# A minibinder against citrate lyase acyl carrier protein

The starting design was a 75-residue helical minibinder that laid its second helix against a helix of the target, citrate lyase acyl carrier protein. All structures and binding effects described here were computed, not measured.

Target sequence: MSKKCETAHAGTLESSDVFVRVIPVDTKGVEIELESSVEEIYGDAIRALVLETLKKMKIEGVKLIIQDKGALEYVIKARVQTAILRALGEDKPDWGVL

Starting binder sequence: SIDELLEIIRRDLKRYQSYPFFSLILLNTIILFDAPVFGIKISEEELKEFYKKVDEAETAEELYEVAKNLLRQFQ

Backbone model:
């Protein structure tokens, strides 16, 4: 089955939240476009968290656009996971892939 | 402490109760990512039962009770 990842999103632009959009791309790997109110101090940590999250889910071939308004790391992880599941067309959590 | 973790869970489940899919994912992330920081080691059998009860829960309060019942085993 050549099931494709579709564009999807999760989150909000509110304070202490993060907005994540997932866009399928033809290149291998993962592209991350990060805009964060704490990017200078935590930008590398946020990128590493997102990459590790996608690695556990075995996701490649996507671009993530991430607009962080100071979200805690577990919120960022959960929003990324939610956006990816939506991009895959999942409407219930598949606990085995998280 | 476990009490601190439960308070985080209670607060977040209430804050995000309008986003039920995200709330489920968020709770899982807290259980898998944050609980080990507190020295909590949850067995595969305990996780299976946890997920079964999470799938049955319909409200933020029910989800909180599921999390509380899991974590109190480690007090």
């Amino acid at each position: 089955m050549s099931k494709k990842c579709e564009t999807a999103h999760a989150g909000t632009l509110e304070s202490s939240d993060v907005f994540v959009r997932v866009i399928p791309v033809d290149t291998k790997g993962v592209e991350i476009e990060l805009e964060s109110s704490v990017e200078e101090i935590y930008g590398d940590a946020i990128r590493a968290l997102v990459l590790e999250t996608l690695k556990k889910m075995k996701i490649e071939g996507v671009k993530l656009i991430i607009q962080d308004k100071g979200a805690l790391e577990y919120v960022i992880k959960a929003r990324v996971q939610t956006a990816i599941l939506r991009a895959l067309g999942e409407d219930k959590p598949d606990w085995g892939v998280l | 402490s476990i009490d601190e973790l439960l308070e985080i869970i209670r607060r977040d489940l209430k804050r995000y109760q309008s986003y039920p899919f995200f709330s489920l994912i968020l709770l899982n992330t807290i259980i898998l990512f944050d609980a080990p920081v507190f020295g909590i080691k949850i067995s595969e059998e305990e996780l299976k039962e946890f997920y079964k009860k999470v799938d049955e829960a319909e409200t933020a309060e029910e989800l909180y009770e599921v999390a509380k019942n899991l974590l109190r085993q480690f007090q």

Binder helix 2 placed Phe21, Phe22, Ile25 and Leu26 along the target surface from Tyr74 to Pro93. On one flank, binder helix 1 hydrogen-bonded to target Tyr74 and the backbone of target Ser15. On the other, binder helix 3 met Trp95 in a target loop.

Each variant was made from, and compared with, the best design so far, called the baseline. Swaps always refer to binder residues.

## Target Tyr74 and the central helix

Pairing p.Arg15His in helix 1 with p.Asp34Leu in helix 2 made computed binding go up sharply. His15 gave up the arginine's hydrogen bond to the target Ser15 backbone. Leu34 rested against target Tyr74, which the aspartate had only grazed, and binder Phe33 gained contact with target Glu73 and Tyr74. A nonpolar neighbour plausibly suited the aromatic ring better than a carboxylate, though this variant alone could not separate the swaps. Both entered the baseline.

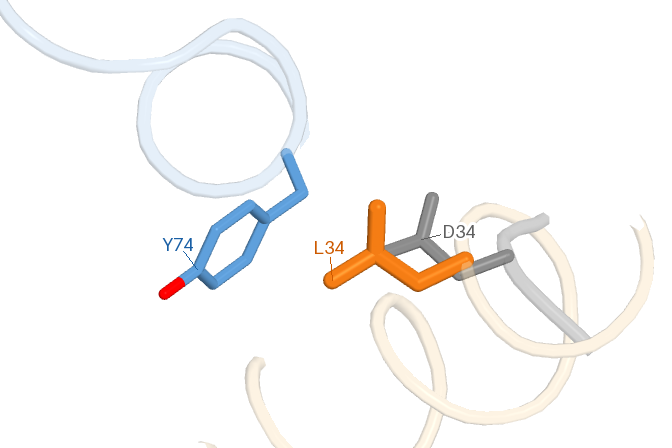
The p.Asp34Leu swap beside target Tyr74, with the old side chain in gray, the new one in orange and the target in blue. Here and below, any dashes link polar atoms that lie close in one sampled model; the text counts only contacts that most of the models share.

With p.Ile25Gln and p.Leu26Trp in helix 2, the binder was predicted to bind far more weakly. Ile25 had lain against target Ala78, Gln81, Leu85 and Pro93, and Leu26 against target Tyr74 and Ala78. The variant could not be placed reliably on the target. Added polarity, added bulk or both may have spoiled this largely nonpolar fit.

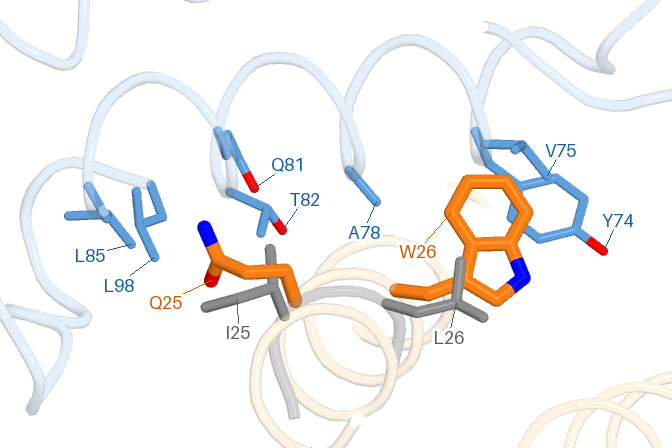
The p.Ile25Gln and p.Leu26Trp variant laid onto the earlier pose, near target Tyr74, Ala78, Gln81 and Leu85.

The helix 2 swap p.Thr29Ala was expected to enhance affinity. Threonine had touched target Tyr74, Lys77 and Ala78 and hydrogen-bonded to target Gln81, whereas alanine only brushed Tyr74 and Ala78. The contacts did not explain the gain, although alanine's greater preference for helices might. Ala29 was carried forward.

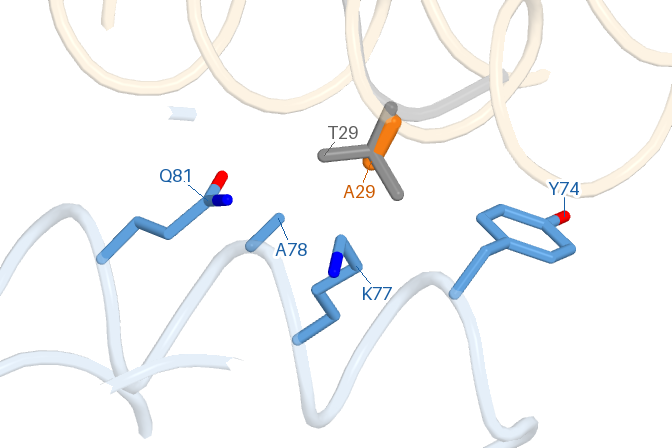
The p.Thr29Ala swap among target Tyr74, Lys77, Ala78 and Gln81.

## Target Trp95, Arg79 and Arg86

For p.Val54Ala in helix 3, the predicted effect was negative. Valine had leaned on target Trp95, while alanine made no lasting contact, probably because its methyl group was too short to reach the indole ring. The baseline kept Val54.

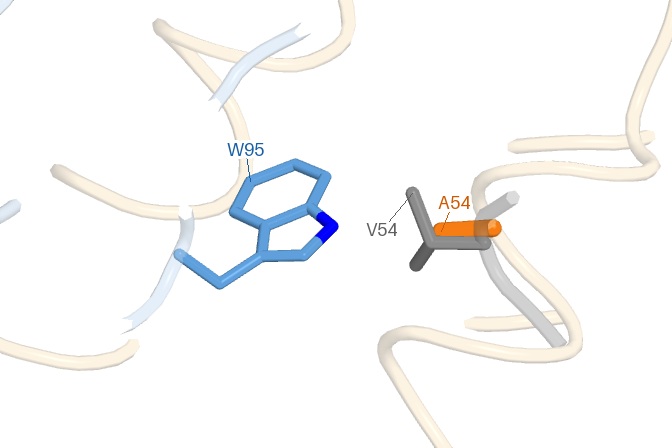
The p.Val54Ala swap next to target Trp95.

With p.Tyr19Asp, in the loop before helix 2, the modelled interaction got stronger. Tyrosine had lacked a steady partner, but aspartate formed a salt bridge with target Arg86. Pairing opposite charges beside the nonpolar core likely accounted for the gain, and Asp19 joined the baseline.

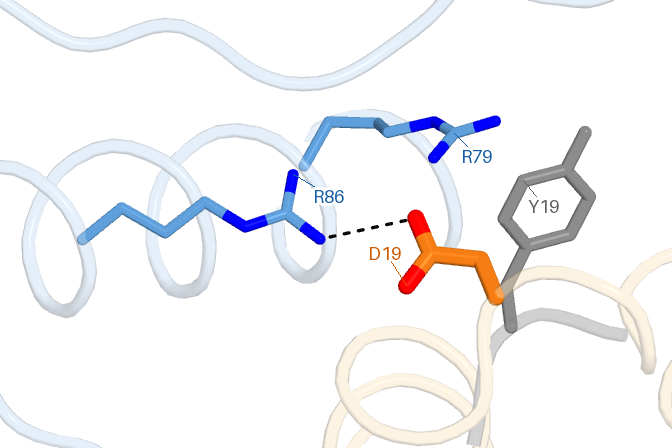
The p.Tyr19Asp swap with target Arg79 and Arg86.

Combining p.Asp19Gln with p.Leu24Arg in helix 2 sent computed binding steeply down. Neutral Gln19 traded the salt bridge for a hydrogen bond to target Arg79. Arg24 lay against target Trp95, which leucine had scarcely reached, and binder Ile25 shifted from target Leu85 and Pro93 toward Thr82 and Trp95. Removing a negative charge and adding a positive one near the target's arginines could each have contributed. Neither swap was kept.

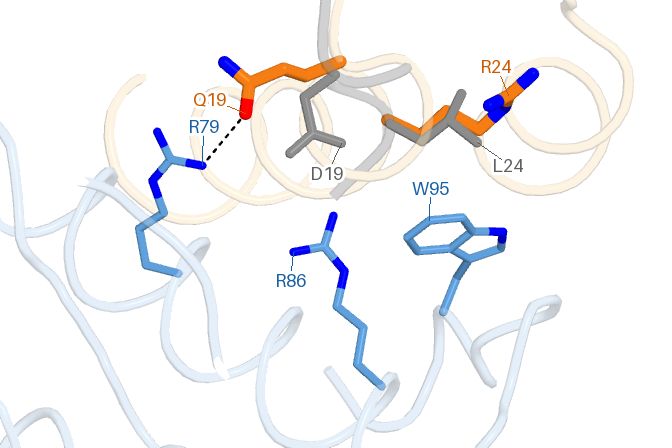
The p.Asp19Gln and p.Leu24Arg swaps with target Arg79, Arg86 and Trp95.

## The flanks at binder helices 1 and 3

The reversion p.His15Arg left predicted affinity about the same, and His15 stayed. Arginine restored the hydrogen bond to the target Ser15 backbone, where histidine had no stable contact. That this made so little difference suggested that Leu34 had supplied the gain in the first variant.

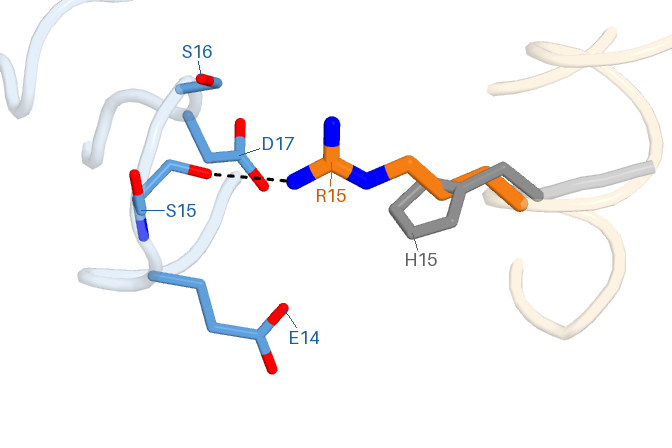
The p.His15Arg swap near target Glu14, Ser15, Ser16 and Asp17.

In helix 3, p.Tyr51Gln had an essentially neutral predicted effect and was not adopted. Glutamine rested on target Trp95 as tyrosine had, so this contact apparently did not require an aromatic ring.

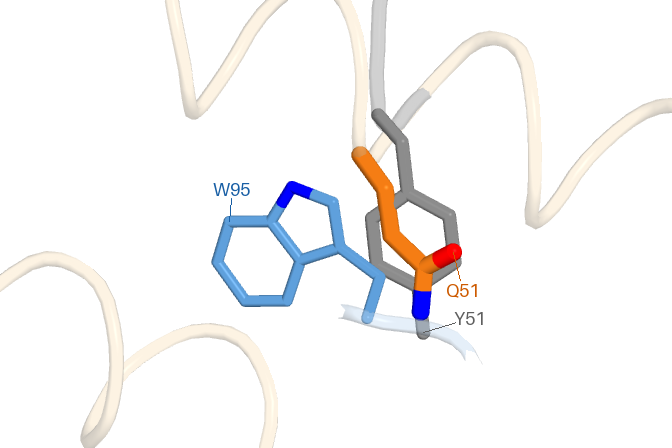
The p.Tyr51Gln swap beside target Trp95.

One helical turn along, p.Asp55Glu left computed binding level, and the baseline retained Asp55. Both carboxylates hydrogen-bonded to target Trp95, suggesting that there was room for the extra methylene group.

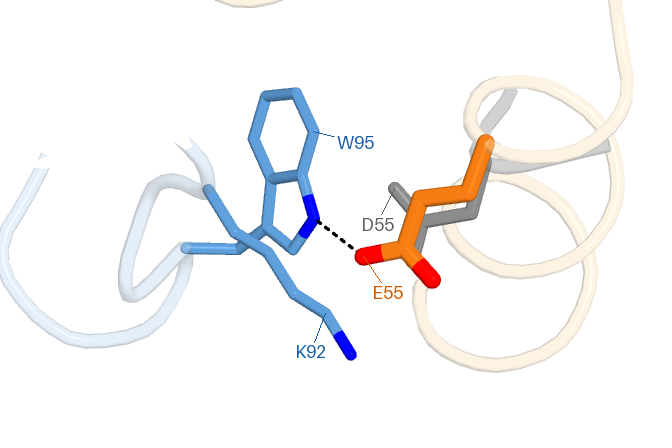
The p.Asp55Glu swap with target Lys92 and Trp95.

With p.Ile31Val in helix 2 and p.Tyr51Arg in helix 3, the modelled interaction was about as strong as before. Neither residue at position 31 engaged the target consistently. Arg51 preserved the contact with target Trp95 and added a hydrogen bond to the target Leu98 backbone, perhaps worth little in competition with water. The pair was set aside.

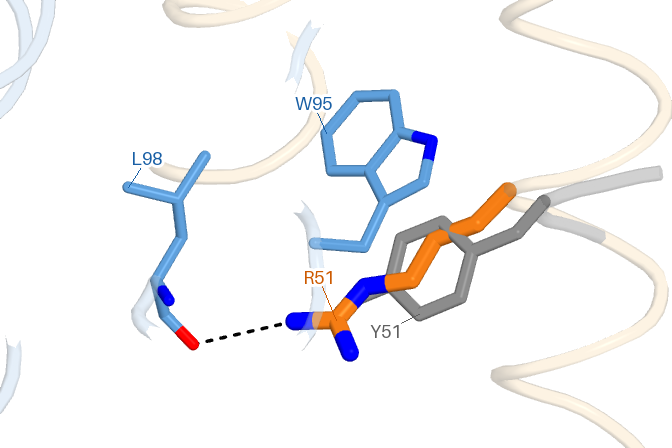
The p.Tyr51Arg swap with target Trp95 and Leu98.

The helix 1 swap p.Tyr16Asn was expected to leave affinity much as it was. Tyrosine had skimmed target Ser16, Asp17, Val75 and Arg79, and asparagine skimmed only Arg79, so there was probably little to lose. Binder Phe33 also moved from target Glu73 and Tyr74 to Lys77. The baseline stood.

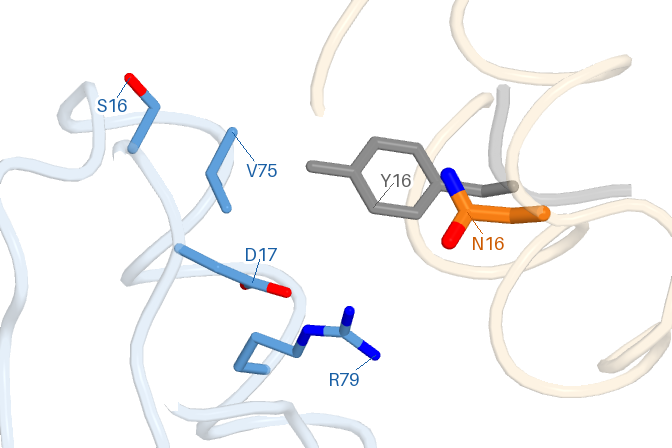
The p.Tyr16Asn swap near target Ser16, Asp17, Val75 and Arg79.

## The helix 2 face and its surroundings

For p.Ile25Pro, the predicted effect was strongly negative, and Ile25 remained. Proline still met target Ala78 and Gln81 but exchanged Leu85 and Pro93 for Thr82. Elsewhere, binder Phe22 left target Ala78, and binder Asp12 lost its hydrogen bond to target Tyr74 while pairing with Arg79. Proline lacks a backbone amide hydrogen and may have distorted the main binding helix.

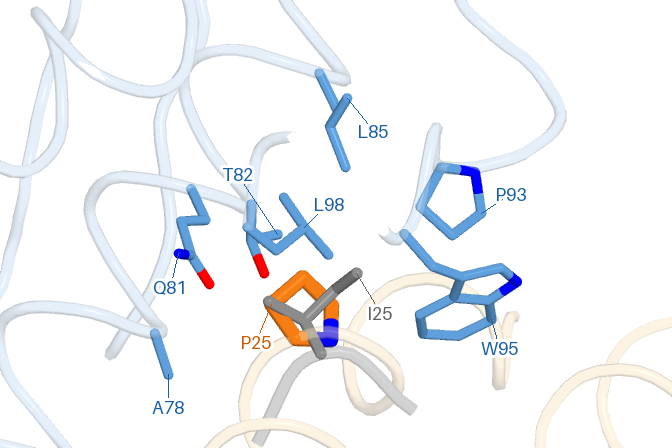
The p.Ile25Pro swap facing target Ala78, Gln81, Thr82, Leu85 and Pro93.

A variant carrying p.Tyr16Arg and p.Val54Asn, one on each flank, was predicted to bind much more weakly. In place of tyrosine's light contacts, Arg16 formed a salt bridge with target Asp17 but also approached the positive charge of target Arg79. Polar Asn54 kept only a glancing hold on target Trp95, where valine had packed. That loss echoed p.Val54Ala, though repulsion may have shared the blame. Both swaps were dropped.

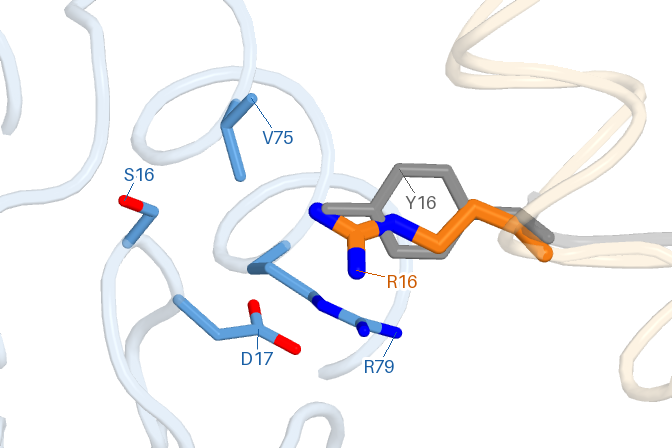
The p.Tyr16Arg swap among target Ser16, Asp17, Val75 and Arg79.

With p.Ile25Val, computed binding hardly moved, leaving the baseline in place. The shorter side chain held on to target Ala78 and Gln81 but not Leu85 or Pro93, while binder Leu24 picked up Pro93. Proline had lost the same partners, so its penalty more likely arose from the backbone.

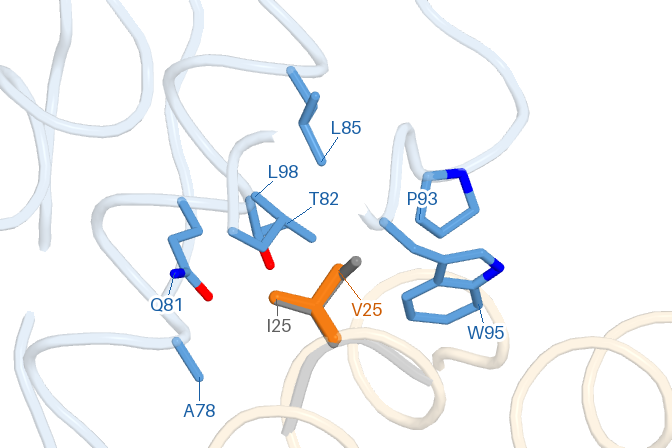
The p.Ile25Val swap facing target Ala78, Gln81, Leu85 and Pro93.

At opposite ends of helix 2, p.Phe21Met and p.Leu34Trp together had little predicted effect. Phe21 had touched target Thr82, Leu85, Asp91 and Pro93, of which methionine retained only Leu85. Trp34 covered target Tyr74 as leucine had, and binder Asp19 gained a salt bridge with target Arg79. Both sites may accept other hydrophobic residues, or a gain may have masked a loss. The pair was not carried forward.

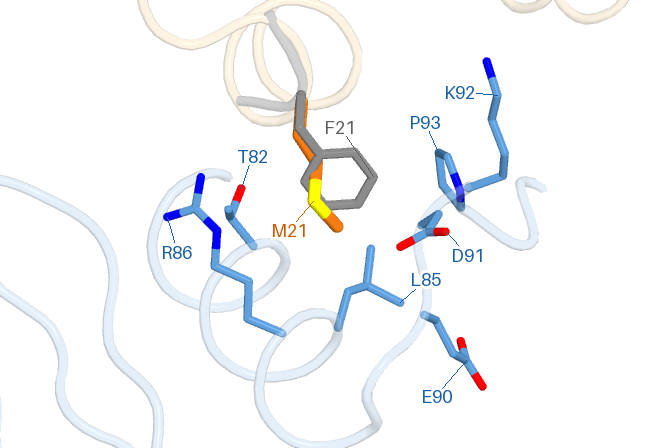
The p.Phe21Met swap near target Thr82, Leu85, Asp91 and Pro93.

When p.Ile25Pro was combined with p.Leu26Asp, the modelled interaction got far weaker. No dependable binding position emerged, and the baseline was kept. Leu26 had covered target Tyr74, Val75 and Ala78, a poor setting for a charge. However, proline alone had already carried a large predicted cost, so the aspartate's share was unknown.

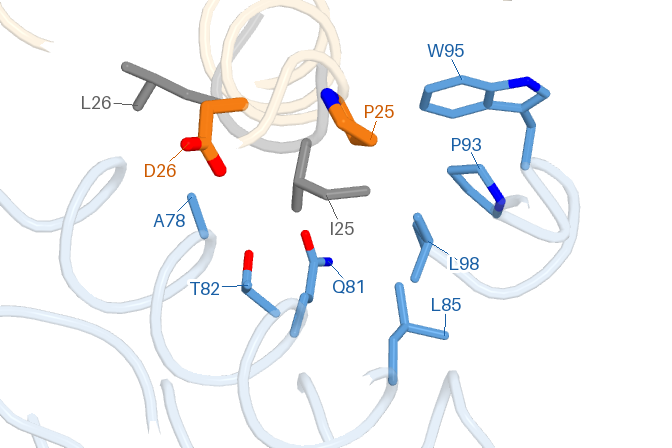
The p.Ile25Pro and p.Leu26Asp variant laid onto the earlier pose, near target Ala78, Gln81, Leu85 and Pro93.

In helix 3, p.Asp55Ala left predicted affinity essentially unchanged and was not adopted. Alanine lost the hydrogen bond to target Trp95, which therefore seemed dispensable. Binder Val54 also lost contact with that ring, so direct packing may not fully explain the earlier preference for valine.

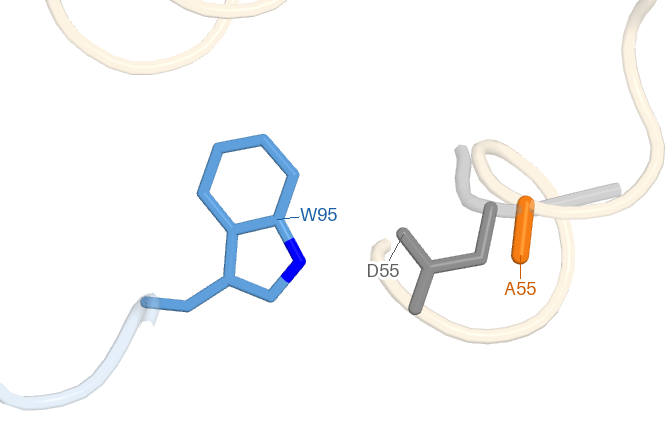
The p.Asp55Ala swap beside target Trp95.

## The whole interface

The best design carried p.Arg15His, p.Tyr19Asp, p.Thr29Ala and p.Asp34Leu. It was predicted to bind far more tightly than the starting design, with a confidently modelled interface.

Final binder sequence: SIDELLEIIRRDLKHYQSDPFFSLILLNAIILFLAPVFGIKISEEELKEFYKKVDEAETAEELYEVAKNLLRQFQ

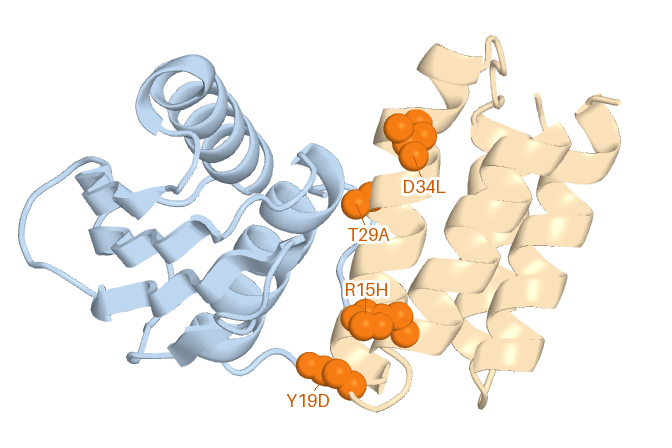
The final complex, with the target in pale blue, the binder in pale orange and side chains that differ from the start as orange spheres.

The predictions favored an unbroken binder helix 2 with a nonpolar face, formed here by Phe21, Phe22, Ile25 and Leu26, with valine also accepted at 25. Around that core, they favored a small alanine at 29, a hydrophobic residue at 34 against target Tyr74, an aspartate at 19 opposite target Arg86, and valine at 54 near target Trp95. Binder positions 15, 51 and 55 were permissive, and hydrogen bonds there made little computed difference.

The predictions argued against proline at binder position 25 and alanine at 54. On the less certain evidence of paired swaps, they also disfavored polar, charged or oversized residues at 25 and 26, a polar residue at 54, and added positive charge near the target's arginines.